# Fitting a helical minibinder to a DUF4288 domain

A tyrosine stands out from one helix of the target, with an aspartate one turn before it and a leucine one turn after. This site belongs to a DUF4288 domain-containing protein from Magnetococcaceae, and a 91-residue minibinder lays two helices against it. Every structure and binding outcome here is computed, and none is measured.

Target sequence: MIEYMVKPELQLVIAEFIGDIPFDELLYWHLELAARDDYQAHYFGLADMRRANMLATPQEVAELDALNEEQQIVTGRWAVLVATPREAAMAAHYENLKGSKHPMRYFSTLQAAAEYLEFDLTGYLPEEV

Starting binder: SKKKLKKLKDIDKTIDRIIKRIKKNIEKLEDEMEDFLENSDDMDDDEYEEEVEEFEEELEEKKERLERMKERHKEFKKIIEKAEKKVKEQQ

Structure prediction before any mutation:
Amino acid sequence: MIEYMVKPELQLVIAEFIGDIPFDELLYWHLELAARDDYQAHYFGLADMRRANMLATPQEVAELDALNEEQQIVTGRWAVLVATPREAAMAAHYENLKGSKHPMRYFSTLQAAAEYLEFDLTGYLPEEV
Amino acid sequence: SKKKLKKLKDIDKTIDRIIKRIKKNIEKLEDEMEDFLENSDDMDDDEYEEEVEEFEEELEEKKERLERMKERHKEFKKIIEKAEKKVKEQQ
């Protein structure tokens, strides 16, 4: 399940990913976001994945990356919040091997994600899950 | 609004290509399974059964994902139709 809000006055998207997230749900969320009148590609974003099980395969992730490179759905800074420092380090390693084309970074604390986005996330998301 | 509609239509074309690629990958996997079934006479029975089950599970999973993608694509086309009506009403 993906629950999200668009804050145009802040140029920010805040998304919470909960439970099993198959590729089709992840893809449709990008399409839904692209269709919104109050969203622009350069907005910053937070993807809170601390309670998520991301089910997309490496091939499916590559297809989503290719779609975004072609269509520029998301171009701003994105912080991905994961449950543990180990998960953050592993995700960053794979993104470096892949040659990441979108400014996306992984964090294991809300405070670190907030610093990267240059925005105080207090009150929008819990610090702990 | 007119600019957003063009972008949504371009995205729709990219999704069509993704769906075609998924169908091709399923066909390739079906061909691989067929080749395995035809070329496994010397294999241990337990290994044979395990490989067949793995092929069938992978095929079923990919086909289910394809059907979900098609359903999502129908939903996205409704979004495009709504955007087209909005643009037409503004003319």

Each design mutates the incumbent, the best binder so far, and is compared with it. Mutations always refer to the binder.

## Helix 1 and the Asp24 patch

Problem: Leu8 rests on target Ala35, Thr14 touches target Leu67 and hydrogen-bonds to Glu70, and Arg17 salt-bridges that glutamate. What do L8K, T14A and R17L do?

Solution: Predicted affinity decreases. The binder shifts pose, with Lys8 pairing with target Asp37, Ala14 grazing target Leu31 and Leu17 lacking a steady partner. The new bridge may not repay the lost bonds to Glu70.

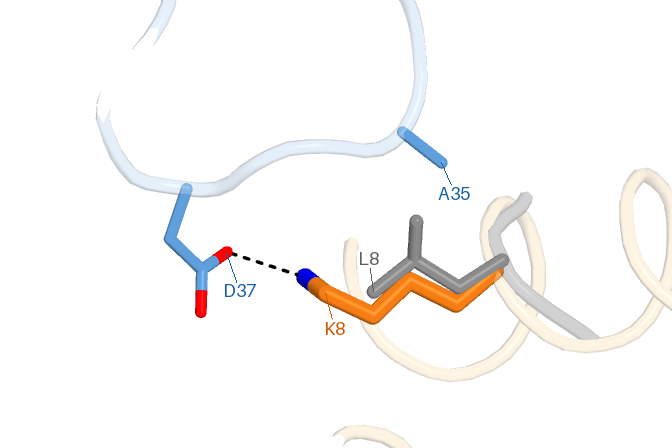
L8K near target Ala35 and Asp37, with the old binder overlaid on the new pose (old side chain gray, new orange, target blue). Throughout, dashed lines are the polar contacts of just the one model drawn; the text follows the consensus of the predictions, so the two can differ.

Problem: Arg72 salt-bridges target Asp24 and leans on Tyr28. What if R72E accompanies T14S, beside target Leu67 and Glu70?

Solution: The pair is predicted to improve binding and joins the incumbent. Ser14 hydrogen-bonds to target Glu70 and Gln71, and the backbone of binder Asp10 also reaches Gln71. Glu72 lies against Asp24 and Tyr28 despite sharing the aspartate's charge. Perhaps the smaller serine lets helix 1 settle closer, but neither mutation is tested alone.

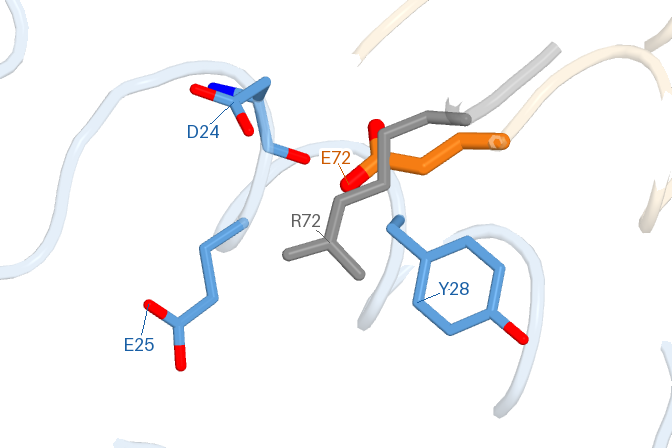
R72E beside target Asp24, Glu25 and Tyr28.

Problem: Met69 contacts target Phe23 and Asp24, while Glu72 touches Asp24 and Tyr28. How do M69Y and E72K fare?

Solution: Predicted affinity decreases sharply. Tyr69 meets target Phe23 and Leu27 and hydrogen-bonds to Glu63, while Lys72 keeps its neighbours without forming a salt bridge. These contacts leave the drop unexplained.

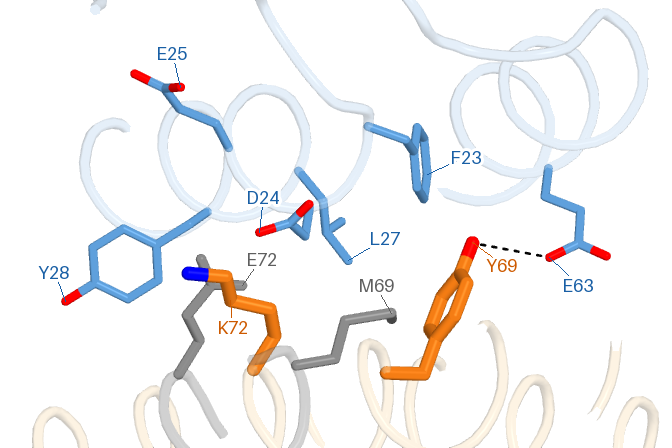
M69Y and E72K among target Phe23, Asp24, Leu27, Tyr28 and Glu63.

## Around Ala35 and Leu31

Problem: Leu8 covers target Ala34 and Ala35, Ile18 skims target Glu63, and Phe76 rests on target Leu31. What follows from L8V, I18Y and F76I?

Solution: The predicted effect is strongly negative, and no reliable complex emerges. Shorter side chains at 8 and 76 may leave gaps, or Tyr18 may crowd the interface.

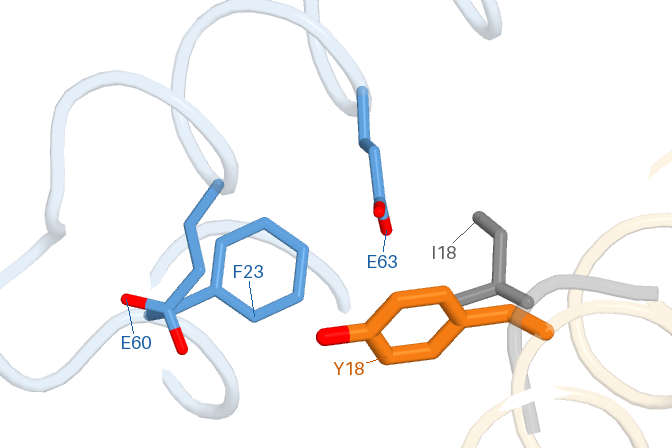
I18Y near target Phe23, Glu60 and Glu63.

Problem: Lys4 hydrogen-bonds to the backbone of target Ala34 and Arg36 and touches Ala35. What does K4I do?

Solution: This mutation alone is predicted to impair binding severely, leaving the pose uncertain. Lysine's charged tip probably caps the exposed carbonyls where the target helix ends, which isoleucine cannot do.

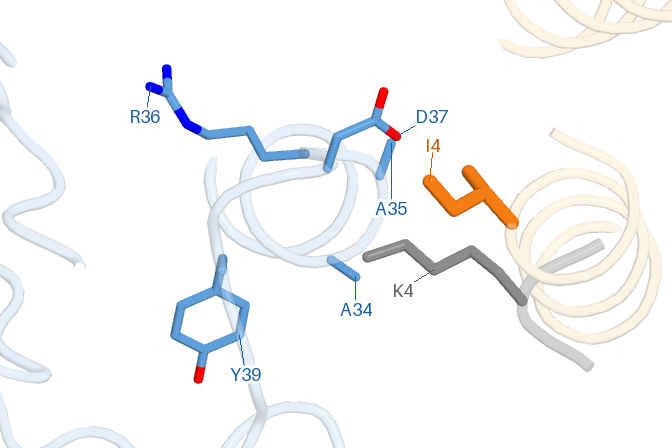
K4I beside target Ala34, Ala35 and Arg36.

Problem: Arg17 pairs with target Glu70, and Phe76 contacts target Leu31. How do R17Q and F76R compare?

Solution: Predicted affinity is essentially unchanged, so the incumbent stays. Gln17 has no lasting contact, while Arg76 lies along target Tyr28 and Leu31. Its long stem may substitute for the ring, and the lost bridge may be dispensable or offset.

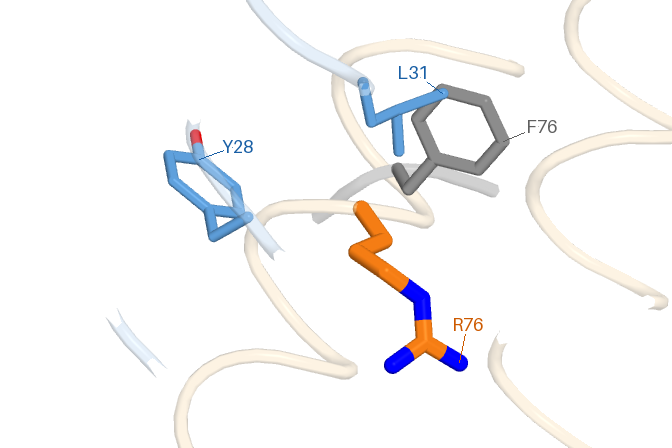
F76R against target Tyr28 and Leu31.

## The acidic rim and neighbouring hydrophobic patches

Problem: Arg21 salt-bridges target Glu63, whereas binder Asp45 and Leu59 have no steady target partner. What comes of R21S, D45E and L59I?

Solution: They are predicted to impair binding. Ser21 still hydrogen-bonds to Glu63, and the other two remain out of contact. Losing the charge pair is a plausible cause, though effects on the binder's fold are possible.

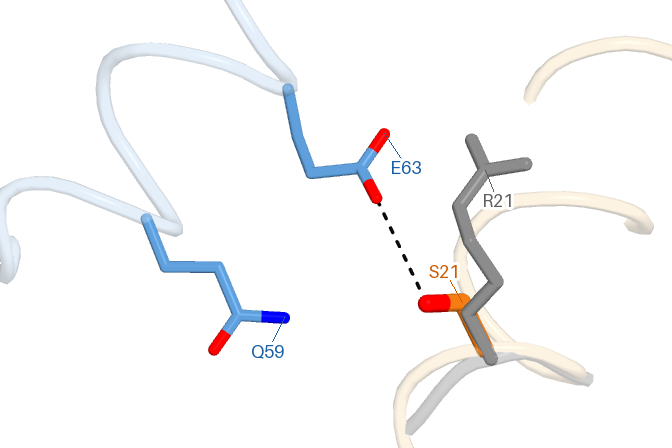
R21S near target Gln59 and Glu63.

Problem: Leu8 sits on target Ala34 and Ala35, and Met69 on target Phe23 and Asp24. What about L8Y with M69K?

Solution: Predicted affinity decreases steeply, with no dependable placement. Tyrosine may fit poorly over the alanines, and lysine may bury a charge beside Phe23.

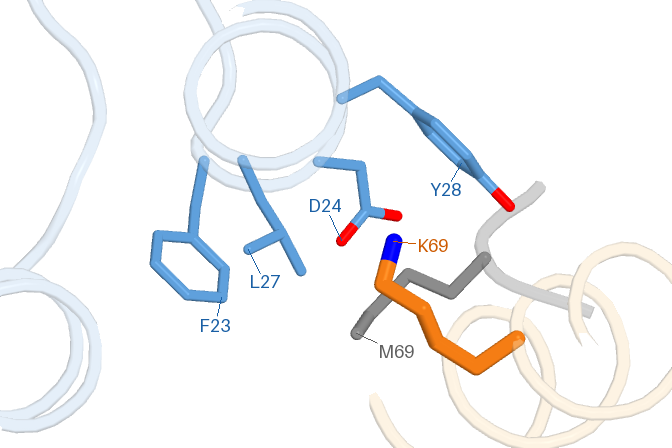
M69K near target Phe23, Asp24, Leu27 and Tyr28.

Problem: Arg65 touches target Phe23 and salt-bridges Glu60. What happens when R65Y is paired with L8P, over the target's alanines?

Solution: The predicted effect is heavily negative, and the model finds no convincing pose. Proline probably disrupts helix 1, although Tyr65 could contribute.

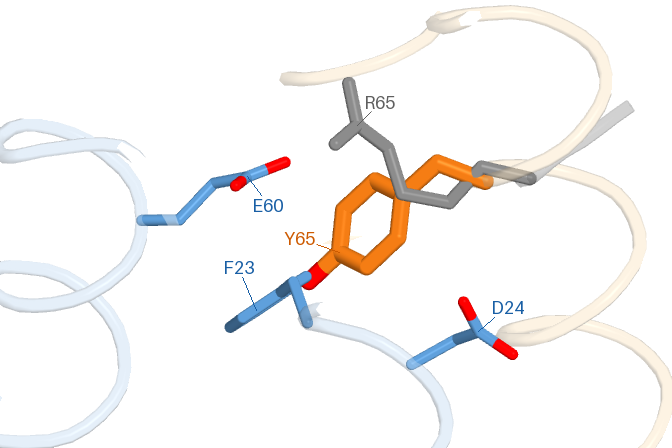
R65Y near target Phe23, Asp24 and Glu60, overlaid on the earlier pose.

Problem: Glu72 lies against target Asp24 and Tyr28, and Phe76 against Leu31. What do E72D and F76Q bring?

Solution: Predicted affinity decreases. Gln76 touches target Tyr28 and Leu31, but Asp72 loses its packing while remaining near Asp24. The shorter acid may keep the repulsion without the compensating contact.

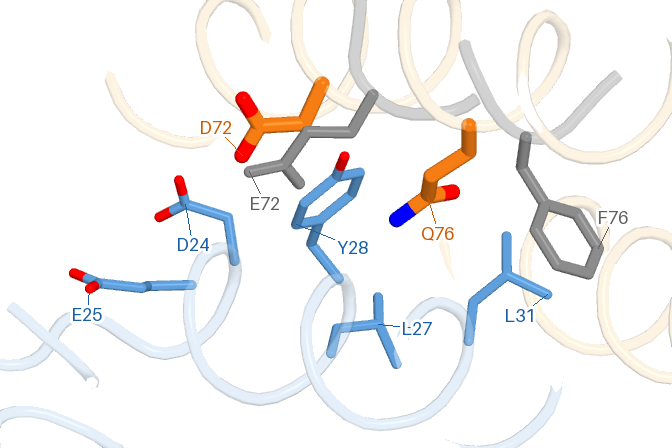
E72D and F76Q facing target Asp24, Tyr28 and Leu31.

Problem: Lys4 bonds to the backbone of target Ala34 and Arg36, Ile11 nestles against target Gln71 and Ile73, and Ile18 brushes Glu63. How do K4W, I11Y and I18Y fare?

Solution: The trio is predicted to impair binding greatly, and no clear pose forms. Losing lysine's bonds could suffice, as K4I suggests, and the added rings may also clash.

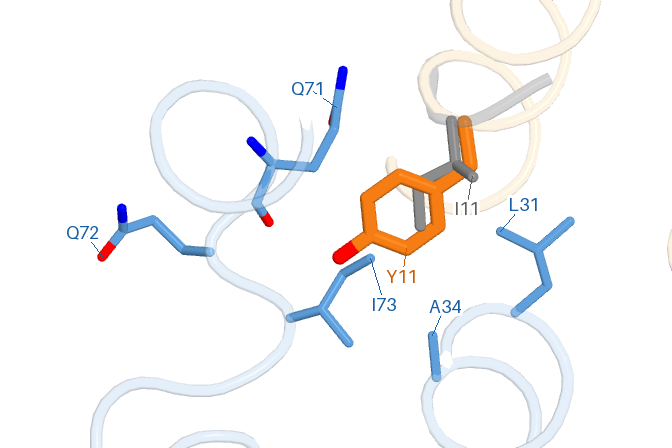
I11Y near target Leu31, Gln71 and Ile73, overlaid on the earlier pose.

## Outside the contact surface

Problem: Binder Glu60 makes no steady target contact. What does reversing its charge with E60K do?

Solution: The predicted effect is neutral, and the incumbent remains. Lys60 also stays clear of the target, presumably too distant for its charge to matter.

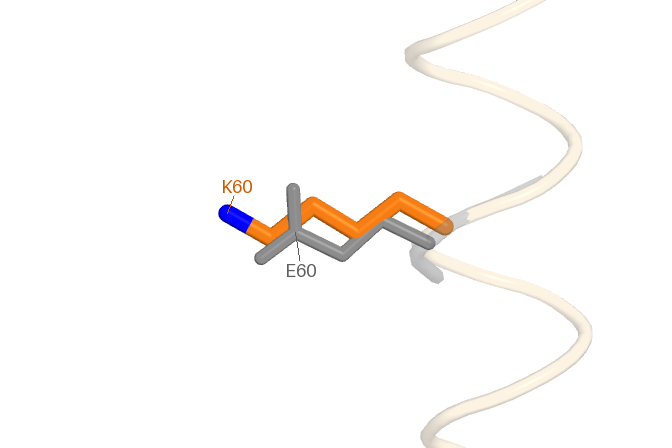
E60K, with no target residue close enough to draw.

Problem: Binder Ile22 also lacks a steady target partner. What does I22L do?

Solution: Predicted affinity decreases. Leu22 gains no contact, and binder Met69 loses touch with target Asp24. The altered shape may disturb packing between the binder's helices.

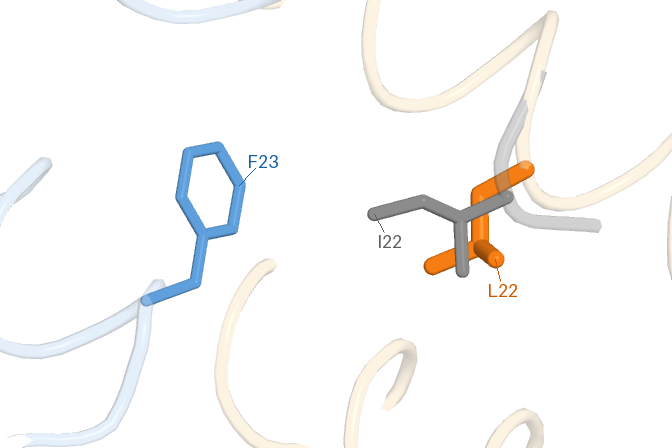
I22L near target Phe23.

## Helix 1, from Phe23 to the Gln72 loop

Problem: Ile18 only just reaches target Glu63. What does the same swap, I18L, do here?

Solution: It is predicted to improve binding and is carried forward. Leu18 packs against target Phe23 and Glu63, although binder Lys7 loses a bond to the backbone of target Gln72. Branching farther from the backbone probably lets leucine reach the ring.

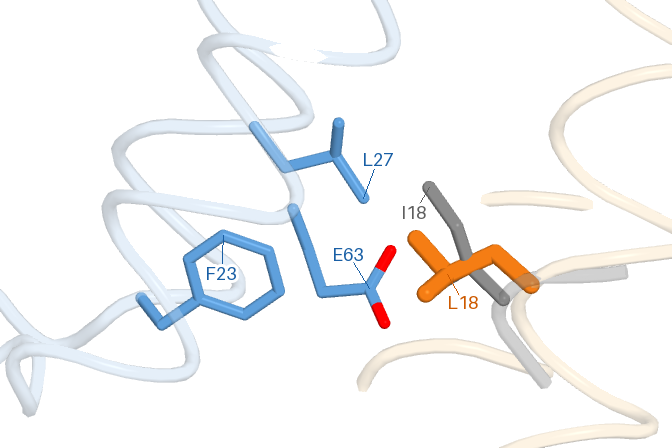
I18L beside target Phe23, Leu27 and Glu63.

Problem: Leu8 covers the target's alanines, Ser14 bonds to target Glu70 and Gln71, and Leu18 meets Phe23 and Glu63. What results from L8G, S14Y and L18Y?

Solution: Predicted affinity decreases drastically, with no trustworthy pose. Glycine removes packing and tends to loosen helices, while the tyrosines may be too bulky.

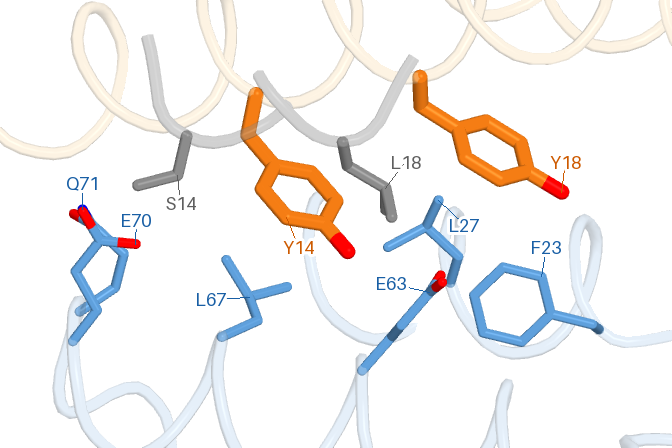
L18Y and S14Y facing target Phe23, Glu63, Glu70 and Gln71.

Problem: Lys7 bonds to the backbone of target Gln71, Leu8 contacts Ala34 and Ala35, and Ile79 grazes target Tyr28 and Ala35. What about K7E, L8I and I79F?

Solution: The predicted effect is markedly negative. Glu7 loses contact, while Ile8 and Phe79 each touch Ala35. Glutamate cannot donate a hydrogen bond to a backbone carbonyl, which may explain part of the loss.

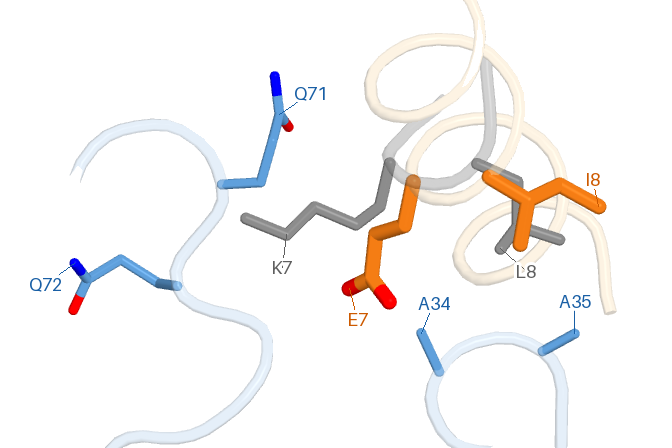
L8I and K7E near target Ala34, Ala35, Gln71 and Gln72.

Problem: Lys7 bonds to target Gln71, Ile15 touches target Leu27, Leu31 and Leu67, and Arg65 contacts target Asp24 and salt-bridges Glu60. What do K7Y, I15V and R65V yield?

Solution: Predicted affinity increases, and all three are kept. Tyr7 lies on Gln71 and hydrogen-bonds to the backbone of target Gln71 and Gln72. Val15 retains only Leu31, and Val65 meets target Phe23. Added packing at 7 and 65 may outweigh the losses, but their shares cannot be separated.

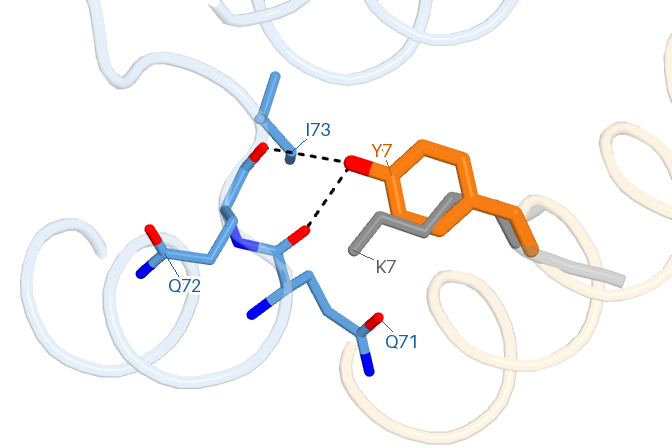
K7Y beside target Gln71, Gln72 and Ile73.

## The whole interface

The best design carries K7Y, T14S, I15V, I18L, R65V and R72E. Its modelled interface is confident, and its predicted binding far exceeds that of the start.

Final binder: SKKKLKYLKDIDKSVDRLIKRIKKNIEKLEDEMEDFLENSDDMDDDEYEEEVEEFEEELEEKKEVLERMKEEHKEFKKIIEKAEKKVKEQQ

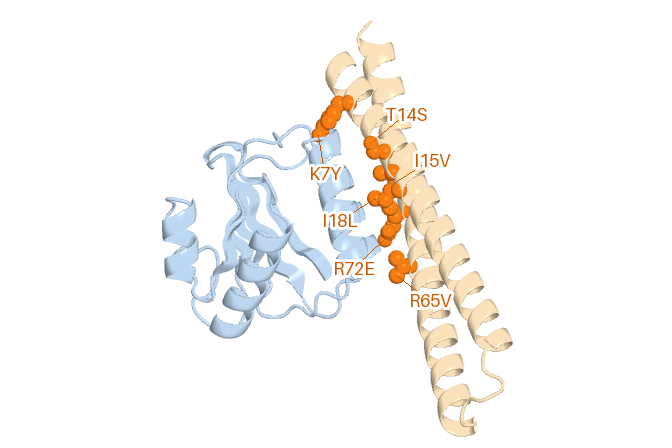
The final complex, target pale blue and binder pale orange, with mutated side chains as orange spheres.

On binder helix 1, the predictions favor Lys4 and Tyr7 as hydrogen-bond donors to the target's backbone, Leu8 on target Ala35, and Ile11 against target Gln71 and Ile73. They also favor a small hydroxyl at 14 for target Glu70 and Gln71, an aliphatic residue at 15 for Leu31, Leu18 for Phe23, and Arg21 for Glu63.

On helix 2, they favor Val65 and Met69 against target Phe23, with Arg68 pairing with target Asp24. Positions 72 and 76 seem to need enough length to reach target Tyr28 and Leu31, though length alone guarantees nothing.

The predictions argue against replacing binder Lys4 or Ile22, both tested singly. With less certainty, because other mutations came along, they disfavor replacing Leu8 or Met69, an acid at 7, and tyrosine at 11, 14 or 18.